A site that mixes exposed hydrophobic side chains, glycines and scattered charges poses an awkward problem: a binder has to cover the greasy surface without burying polar groups unpaired. This mostly helical site belongs to a response regulator receiver domain-containing protein from Sphingomonas.

The target sequence is: MLTYPKVVVADDEIINIRFLEHCLTHAGWQVMSAQDGQQAVDLVASQRPDLVMLDINMPVLDGWQAAAAIRGSSGAAAGMPIIAFTSLRVGEDELRRRGFDGCLSKPCDPAHLVQEVARWRPGGELGGVERLAAVFAPAELDALIKRLRDQLAEAIANAPDPATAHRIAGAAGTLGFAQVSESWLALSTGEDSARARAYADARRAIAAIDRRLCADRVTG

The starting design, a 63-residue minibinder, is: SDSEENEERYREILKEFYEEMRMFKRKFREAKEEGKSEEEIEILKELERKQAKFYNEDLEELR

Predicted structure:
Amino acid sequence: MLTYPKVVVADDEIINIRFLEHCLTHAGWQVMSAQDGQQAVDLVASQRPDLVMLDINMPVLDGWQAAAAIRGSSGAAAGMPIIAFTSLRVGEDELRRRGFDGCLSKPCDPAHLVQEVARWRPGGELGGVERLAAVFAPAELDALIKRLRDQLAEAIANAPDPATAHRIAGAAGTLGFAQVSESWLALSTGEDSARARAYADARRAIAAIDRRLCADRVTG
Amino acid sequence: SDSEENEERYREILKEFYEEMRMFKRKFREAKEEGKSEEEIEILKELERKQAKFYNEDLEELR
């Protein structure tokens, strides 16, 4: 019935793999490991994980090359979350340009690792929406999240002004899309540097909403 | 003019704010009628407070 979410972890050092396996298994993940970037790409293709964690420095295919290969594939694999687990200091903008959705530094406290990885669980974007089901009828909730979805899509397409970004941050926060609310609030202050993160968060939310609304039509 | 444009934007935001607040008022009434728990009602209160804060900030910007 319910299955554990799946993560591929790639690192050329077995000690790092054992650390990730220990922490993430205890956090409820089914962990699959790779010792180089090519193995990681192969596992992603065959296993269709919910999350990929890549060290940057790996033999055969490094983390940058592995992320690019995953993003260059077709279907759902191109859009799955990829985070770096690395000792390198890398800017958030460079990570996004290179296909990464986030980064965790080595060494990493186990509690911090588990907390950060939890953000990427399947359906995590909709976690706040699920608690609203206690107070909104399903049709009402679907209408509310569709309205937000359409607002986000229009805003991305038309480069929102600060007032529009602030309104979206409020609407997203009301519906439990905390990441969208935070990043769009930052965008609303006029910081162009916040745009890449705000748009990435919005695209993830749009995809999650579309998947939910599509599933409802199939079952209904 | 800028003054006329700001008045139109102010009215639009105020209309949306009142519509949202009426939605919360309806949800609170329904929650009481259905016997929702204090925890469930607190969800609504938290949402109402957050939404009101954002609308008030928008309106203050157009003063």
């Amino acid at each position: 019935m319910l299955t554990y979410p799946k993560v591929v972890v790639a690192d050329d050092e077995i000690i790092n793999i054992r650390f990730l396996e220990h922490c993430l298994t205890h956090a409820g993940w089914q962990v699959m490991s790779a010792q180089d970037g090519q193995q990681a790409v192969d596992l992603v293709a065959s296993q269709r994980p919910d999350l990929v964690m890549l060290d940057i420095n790996m033999p055969v295919l490094d983390g940058w090359q592995a992320a690019a290969a995953i993003r260059g594939s077709s279907g759902a694999a191109a859009g799955m979350p990829i985070i770096a687990f690395t000792s390198l200091r890398v800017g958030e903008d460079e990570l996004r340009r290179r296909g990464f959705d986030g980064c965790l530094s080595k060494p990493c406290d186990p509690a911090h690792l588990v907390q950060e990885v939890a953000r990427w669980r399947p359906g995590g974007e909709l976690g706040g929406v699920e608690r609203l089901a206690a107070v909104f009828a399903p049709a009402e909730l679907d209408a509310l999240i569709k309205r937000l979805r359409d607002q986000l899509a229009e805003a991305i397409a038309n480069a929102p002004d600060p007032a529009t970004a602030h309104r979206i941050a409020g609407a997203a926060g009301t519906l439990g899309f905390a990441q969208v609310s935070e990043s769009w609030l930052a965008l609303s202050t006029g910081e162009d540097s916040a745009r890449a993160r705000a748009y990435a968060d919005a695209r993830r939310a749009i995809a999650a909403i579309d998947r939910r609304l599509c599933a409802d039509r199939v079952t209904g | 003019s800028d003054s006329e444009e700001n008045e139109e934007r102010y009215r639009e935001i105020l209309k949306e704010f009142y519509e949202e607040m009426r939605m919360f008022k309806r949800k609170f009434r329904e929650a009481k009628e259905e016997g929702k728990s204090e925890e469930e009602i607190e969800i609504l209160k938290e949402l109402e407070r957050k939404q009101a804060k954002f609308y008030n900030e928008d309106l203050e910007e157009l003063r």

All structures and effects on binding here are computed, so they are plausible guesses rather than measurements. Changes are always in the binder, and residues numbered above 63 belong to the target. Each variant is compared with the parent sequence, the best design up to that point.

What R to E at position 9 and L to M at position 47 do, basically, is boost predicted binding greatly. The starting design cannot be placed reliably on the target, so there are no earlier contacts to compare. M47, on the binder's second helix, now lies against target L132, F136 and T174, while E9, on the first helix, only grazes A163. Flexible, nonpolar methionine plausibly suits this patch, though the two changes are not tested separately. Both carry forward.

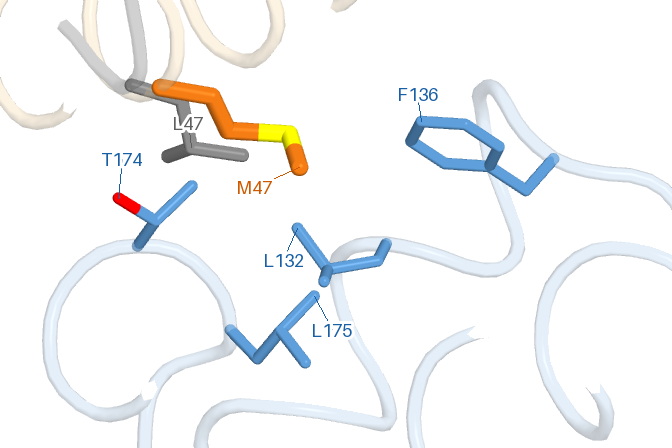
L to M at position 47, with the old side chain gray, the new one orange, and target L132, F136, T174 and L175 blue. Here and below, any dashes link polar atoms that lie close in one sampled model; the text goes by what most predictions agree on, which may be fewer bonds.

Taken as a whole, the variant with E to D at position 40 and K to T at position 50 may well bind more tightly than the parent sequence, as modelled. The shorter D40 merely brushes A134 and V135, where E40 rests against A134. T50 gives up lysine's hydrogen bond to the G173 backbone but touches both G173 and T174, and binder F54 loses contact with L185. Compact threonine may fit this surface better, though the contacts offer no clear explanation. Both changes are kept.

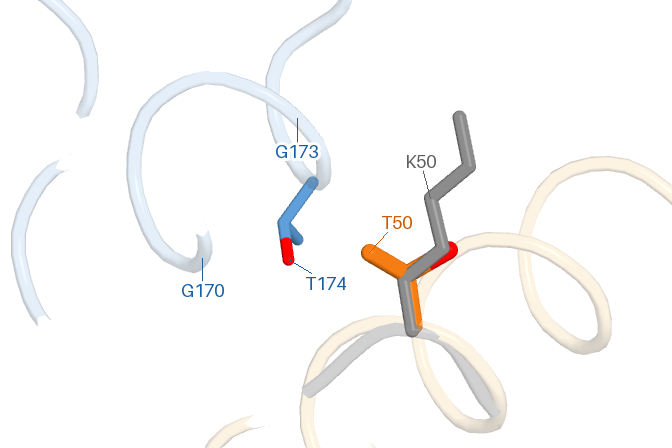
K to T at position 50, beside target G170, G173 and T174.

In models of the complex, the variant with K to R at position 36, I to A at position 43 and F to Y at position 54 binds less favorably than the parent sequence. Loop residue 36 keeps its hydrogen bond to the A134 backbone, and Y54 retains the ring's contacts while adding a hydrogen bond to S181. A43, however, scarcely reaches R131, which isoleucine packs against. That lost packing is the likeliest cost, and the parent sequence stands.

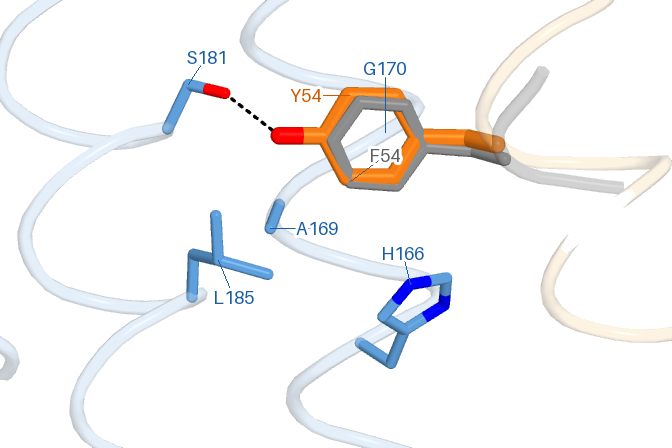
F to Y at position 54, among target H166, A169, G170, S181 and L185.

According to the prediction, the variant with E to R at position 12, M to F at position 23 and D to L at position 58 binds worse than the parent sequence. R12 brings a positive charge near target R167, and L58 trades a hydrogen bond to H166 for packing against H166 and R167. F23 still meets F136, but binder R26 loses its salt bridge to E140, and K27 its hydrogen bond to the V135 backbone. Repulsion and lost polar contacts may both contribute.

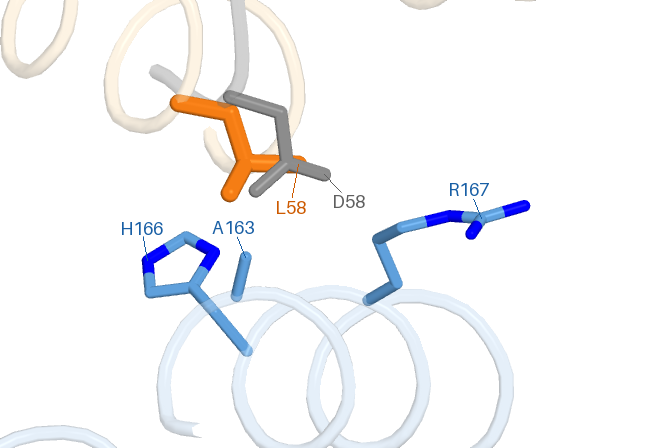
D to L at position 58, near target A163, H166 and R167.

The computed effect on binding of R to D at position 26 with D to Y at position 40 is strongly unfavorable. No dependable arrangement of the complex emerges. Presumably D26 repels E140, the former salt-bridge partner of R26, or the bulky tyrosine crowds A134 and V135.

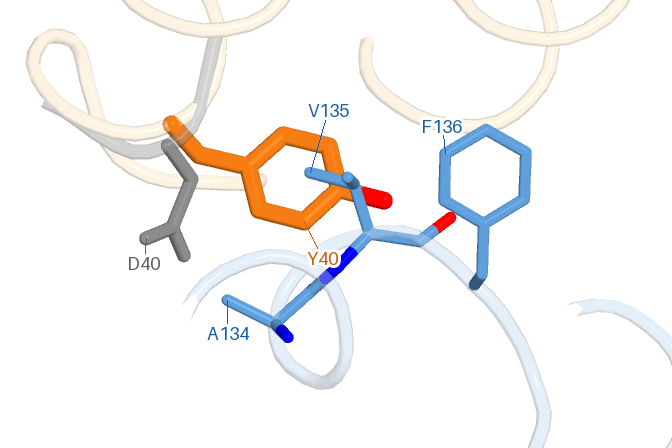
D to Y at position 40, overlaid on the parent sequence's pose beside target A134, V135 and F136.

What Y to K at position 18, M to F at position 23 and Q to N at position 51 do together is improve predicted binding. Residue 18 has no lasting target contact either way. F23 reaches L144 as well as F136, and N51 replaces glutamine's packing on T174 with a backbone hydrogen bond. The R26 salt bridge and K27 hydrogen bond disappear again, so their loss can evidently be tolerated. The aromatic ring may cover the hydrophobic patch better, a benefit perhaps masked by its companions in the earlier variant. All three changes enter the parent sequence.

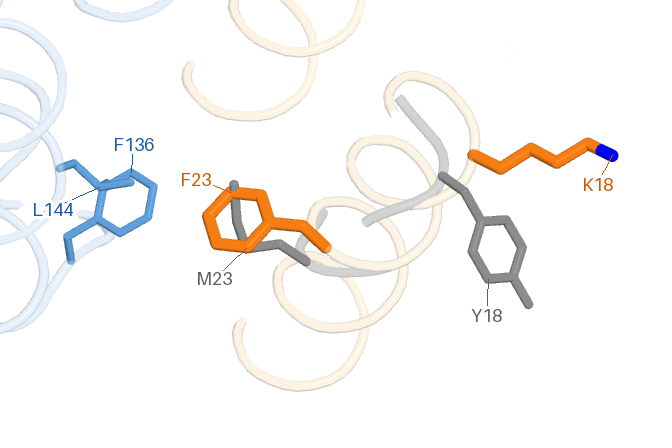
M to F at position 23 and Y to K at position 18, with target F136 and L144.

In the modelled complex, the variant with M to Q at position 21 and D to L at position 58 binds less favorably than the parent sequence. Residue 21 makes no steady contact. L58 touches H166 but cannot hydrogen-bond to it, binder E57 lets go of H166, and N51 loses its bond to T174. Binder E9 also approaches the like-charged D161, suggesting a shift in how the binder sits.

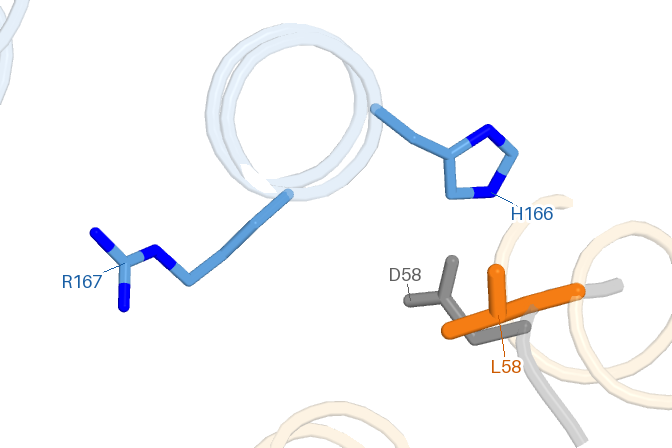
D to L at position 58, facing target H166 and R167.

The prediction has the variant with R to K at position 22 and D to L at position 58 binding far worse than the parent sequence. Residue 22 keeps its charge and stays off the interface, while the hydrogen bonds from residues 51, 57 and 58 vanish again. The contacts do not explain the larger penalty.

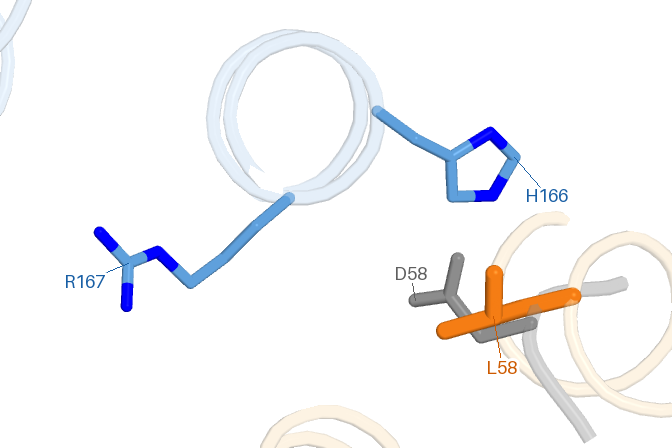
Target H166 and R167 beside D to L at position 58.

For E to R at position 8 with D to L at position 58, the expected effect on binding is strongly unfavorable. Neither side chain at position 8 engages the target steadily. The same hydrogen bonds to H166 and T174 are lost, pointing to leucine as the shared liability.

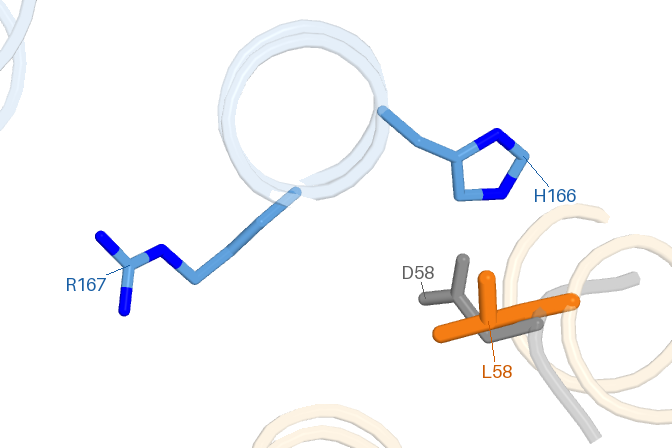
D to L at position 58, with target H166 and R167.

What D to S at position 40 and E to R at position 57 do is sharply reduce predicted binding. The binder no longer has a reliable placement. D40 makes only glancing contacts in the parent sequence, whereas E57 both packs against and hydrogen-bonds to H166, so the charge reversal, close to positive R167, is the stronger suspect.

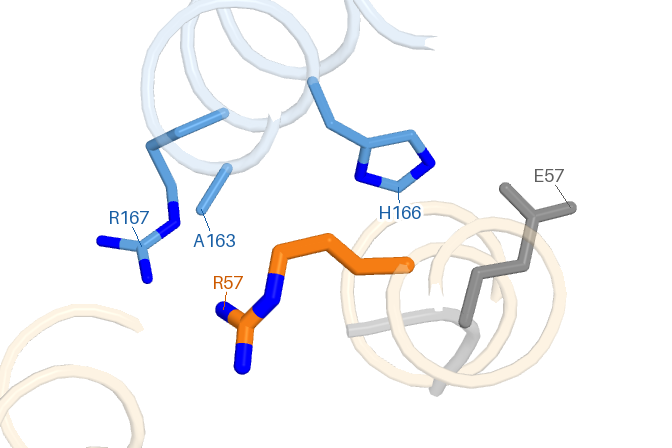
E to R at position 57, overlaid on the parent sequence's pose near target A163, H166 and R167.

Taken together, L to V at position 44 and E to M at position 57 may well leave binding far weaker than in the parent sequence, by the prediction. The shorter V44 keeps V135 but loses F136, and M57 only skims H166, without glutamate's hydrogen bond. New packing by binder F24, D40 and D58 apparently cannot compensate.

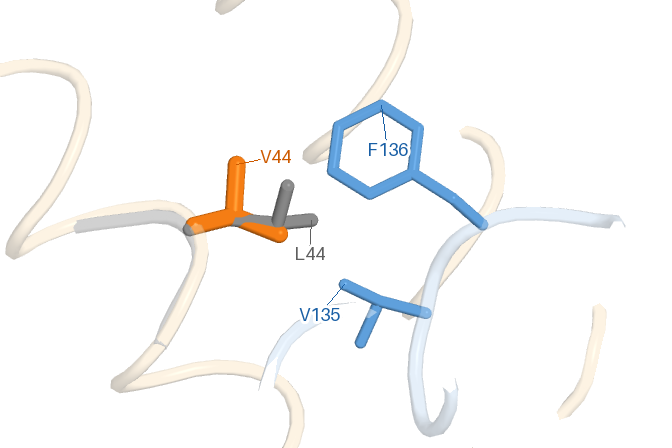
L to V at position 44, next to target V135 and F136.

In the computed complex, the variant with F to M at position 24, L to I at position 44 and E to A at position 57 binds less favorably than the parent sequence. Residue 24 remains in marginal contact with T174, and A57 cannot hydrogen-bond to H166. I44, like valine, misses F136, which suggests that branching close to the backbone fits poorly here.

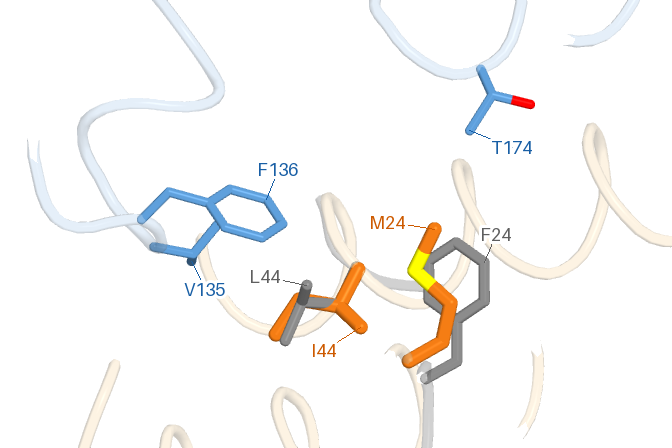
L to I at position 44 and F to M at position 24, with target V135, F136 and T174.

According to the prediction, combining E to R at position 12, M to Q at position 21 and D to L at position 58 makes binding worse. Residues 12 and 21 hold no steady contact, so repulsion from R167 is not evident this time. Binder Y10 and I13 settle against A163, but the hydrogen bonds to H166 and T174 are again missing.

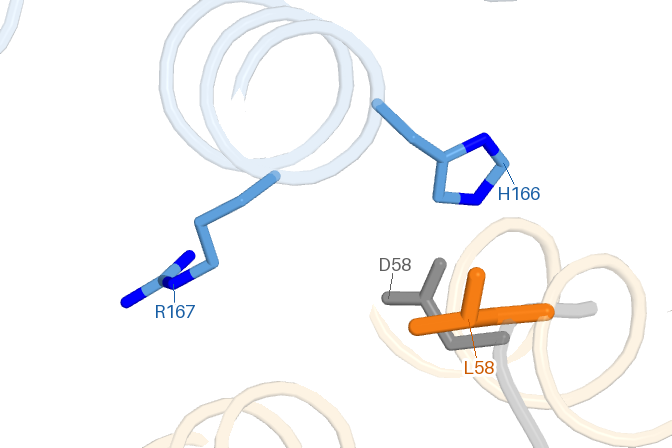
D to L at position 58, alongside target H166 and R167.

The modelled effect on binding of F to I at position 23 with F to H at position 54 is strongly unfavorable. I23 loses both F136 and L144, and the smaller, more polar H54 keeps A169 and G170 but loses H166. Gains elsewhere, including a salt bridge from binder E9 to R167, seem a poor exchange for phenylalanine packing.

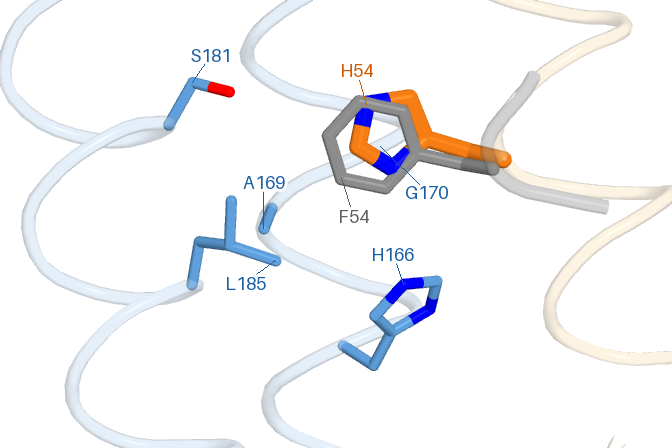
F to H at position 54, among target H166, A169, G170, S181 and L185.

What E to R at position 12, D to L at position 58 and L to M at position 59 do is greatly lower predicted binding. Residues 12 and 59 have no stable target partner before or after. The first helix gains packing on A163, H166 and R167, which apparently does not replace the lost hydrogen bonds of residues 51, 57 and 58.

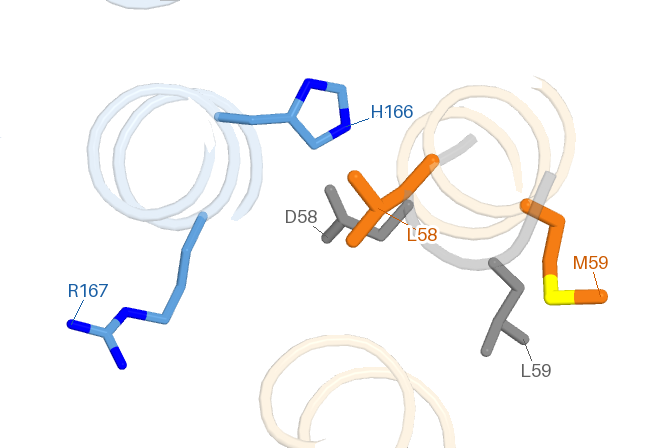
D to L at position 58 and L to M at position 59, with target H166 and R167.

Taken as a pair, A to K at position 52 and D to L at position 58 may well loosen binding relative to the parent sequence, as computed. Residue 52 stays out of steady contact. With L58 against H166, E57 and N51 once more lose their hydrogen bonds, and E9 nears D161.

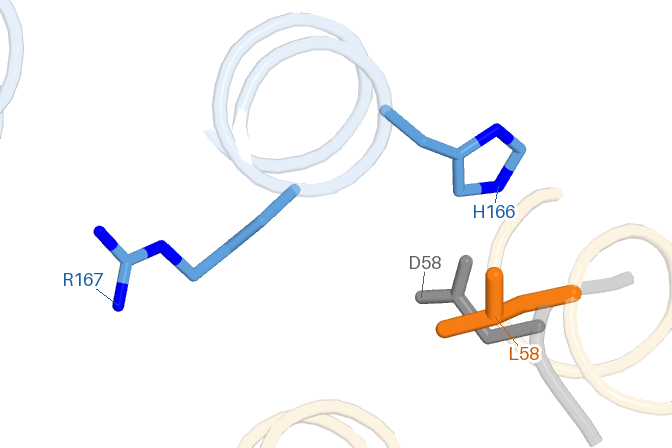
D to L at position 58, close to target H166 and R167.

The best design overall combines E9, K18, F23, D40, M47, T50 and N51. Its interface is confidently modelled, and it is predicted to bind far better than the start.

Its sequence is: SDSEENEEEYREILKEFKEEMRFFKRKFREAKEEGKSEEDIEILKEMERTNAKFYNEDLEELR

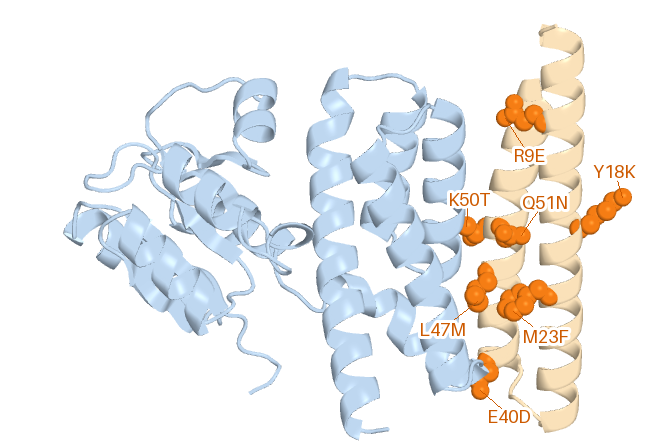
The final complex, with the target pale blue, the binder pale orange, and side chains that differ from the start as orange spheres.

The predictions favor a binder that covers target F136 and its neighbors with well-shaped hydrophobic side chains: phenylalanine at position 23, leucine at 44 and methionine at 47. Around these, I43 packs against R131, K36 hydrogen-bonds to the A134 backbone, and K27 and E46 form salt bridges with E140 and R131, respectively. Compact polar T50 and N51 suit the surface at G173 and T174. Further along, F54 covers H166, A169 and G170, while acidic E57 and D58 hydrogen-bond to H166.

Because no change is tested alone, these preferences are inferences. The most consistent is against leucine at position 58, which fares worse in every combination tried. The predictions also disfavor variants that remove the acid at 57, shrink residue 43, put valine or isoleucine at 44, pair isoleucine at 23 with histidine at 54, or pair aspartate at 26 with tyrosine at 40.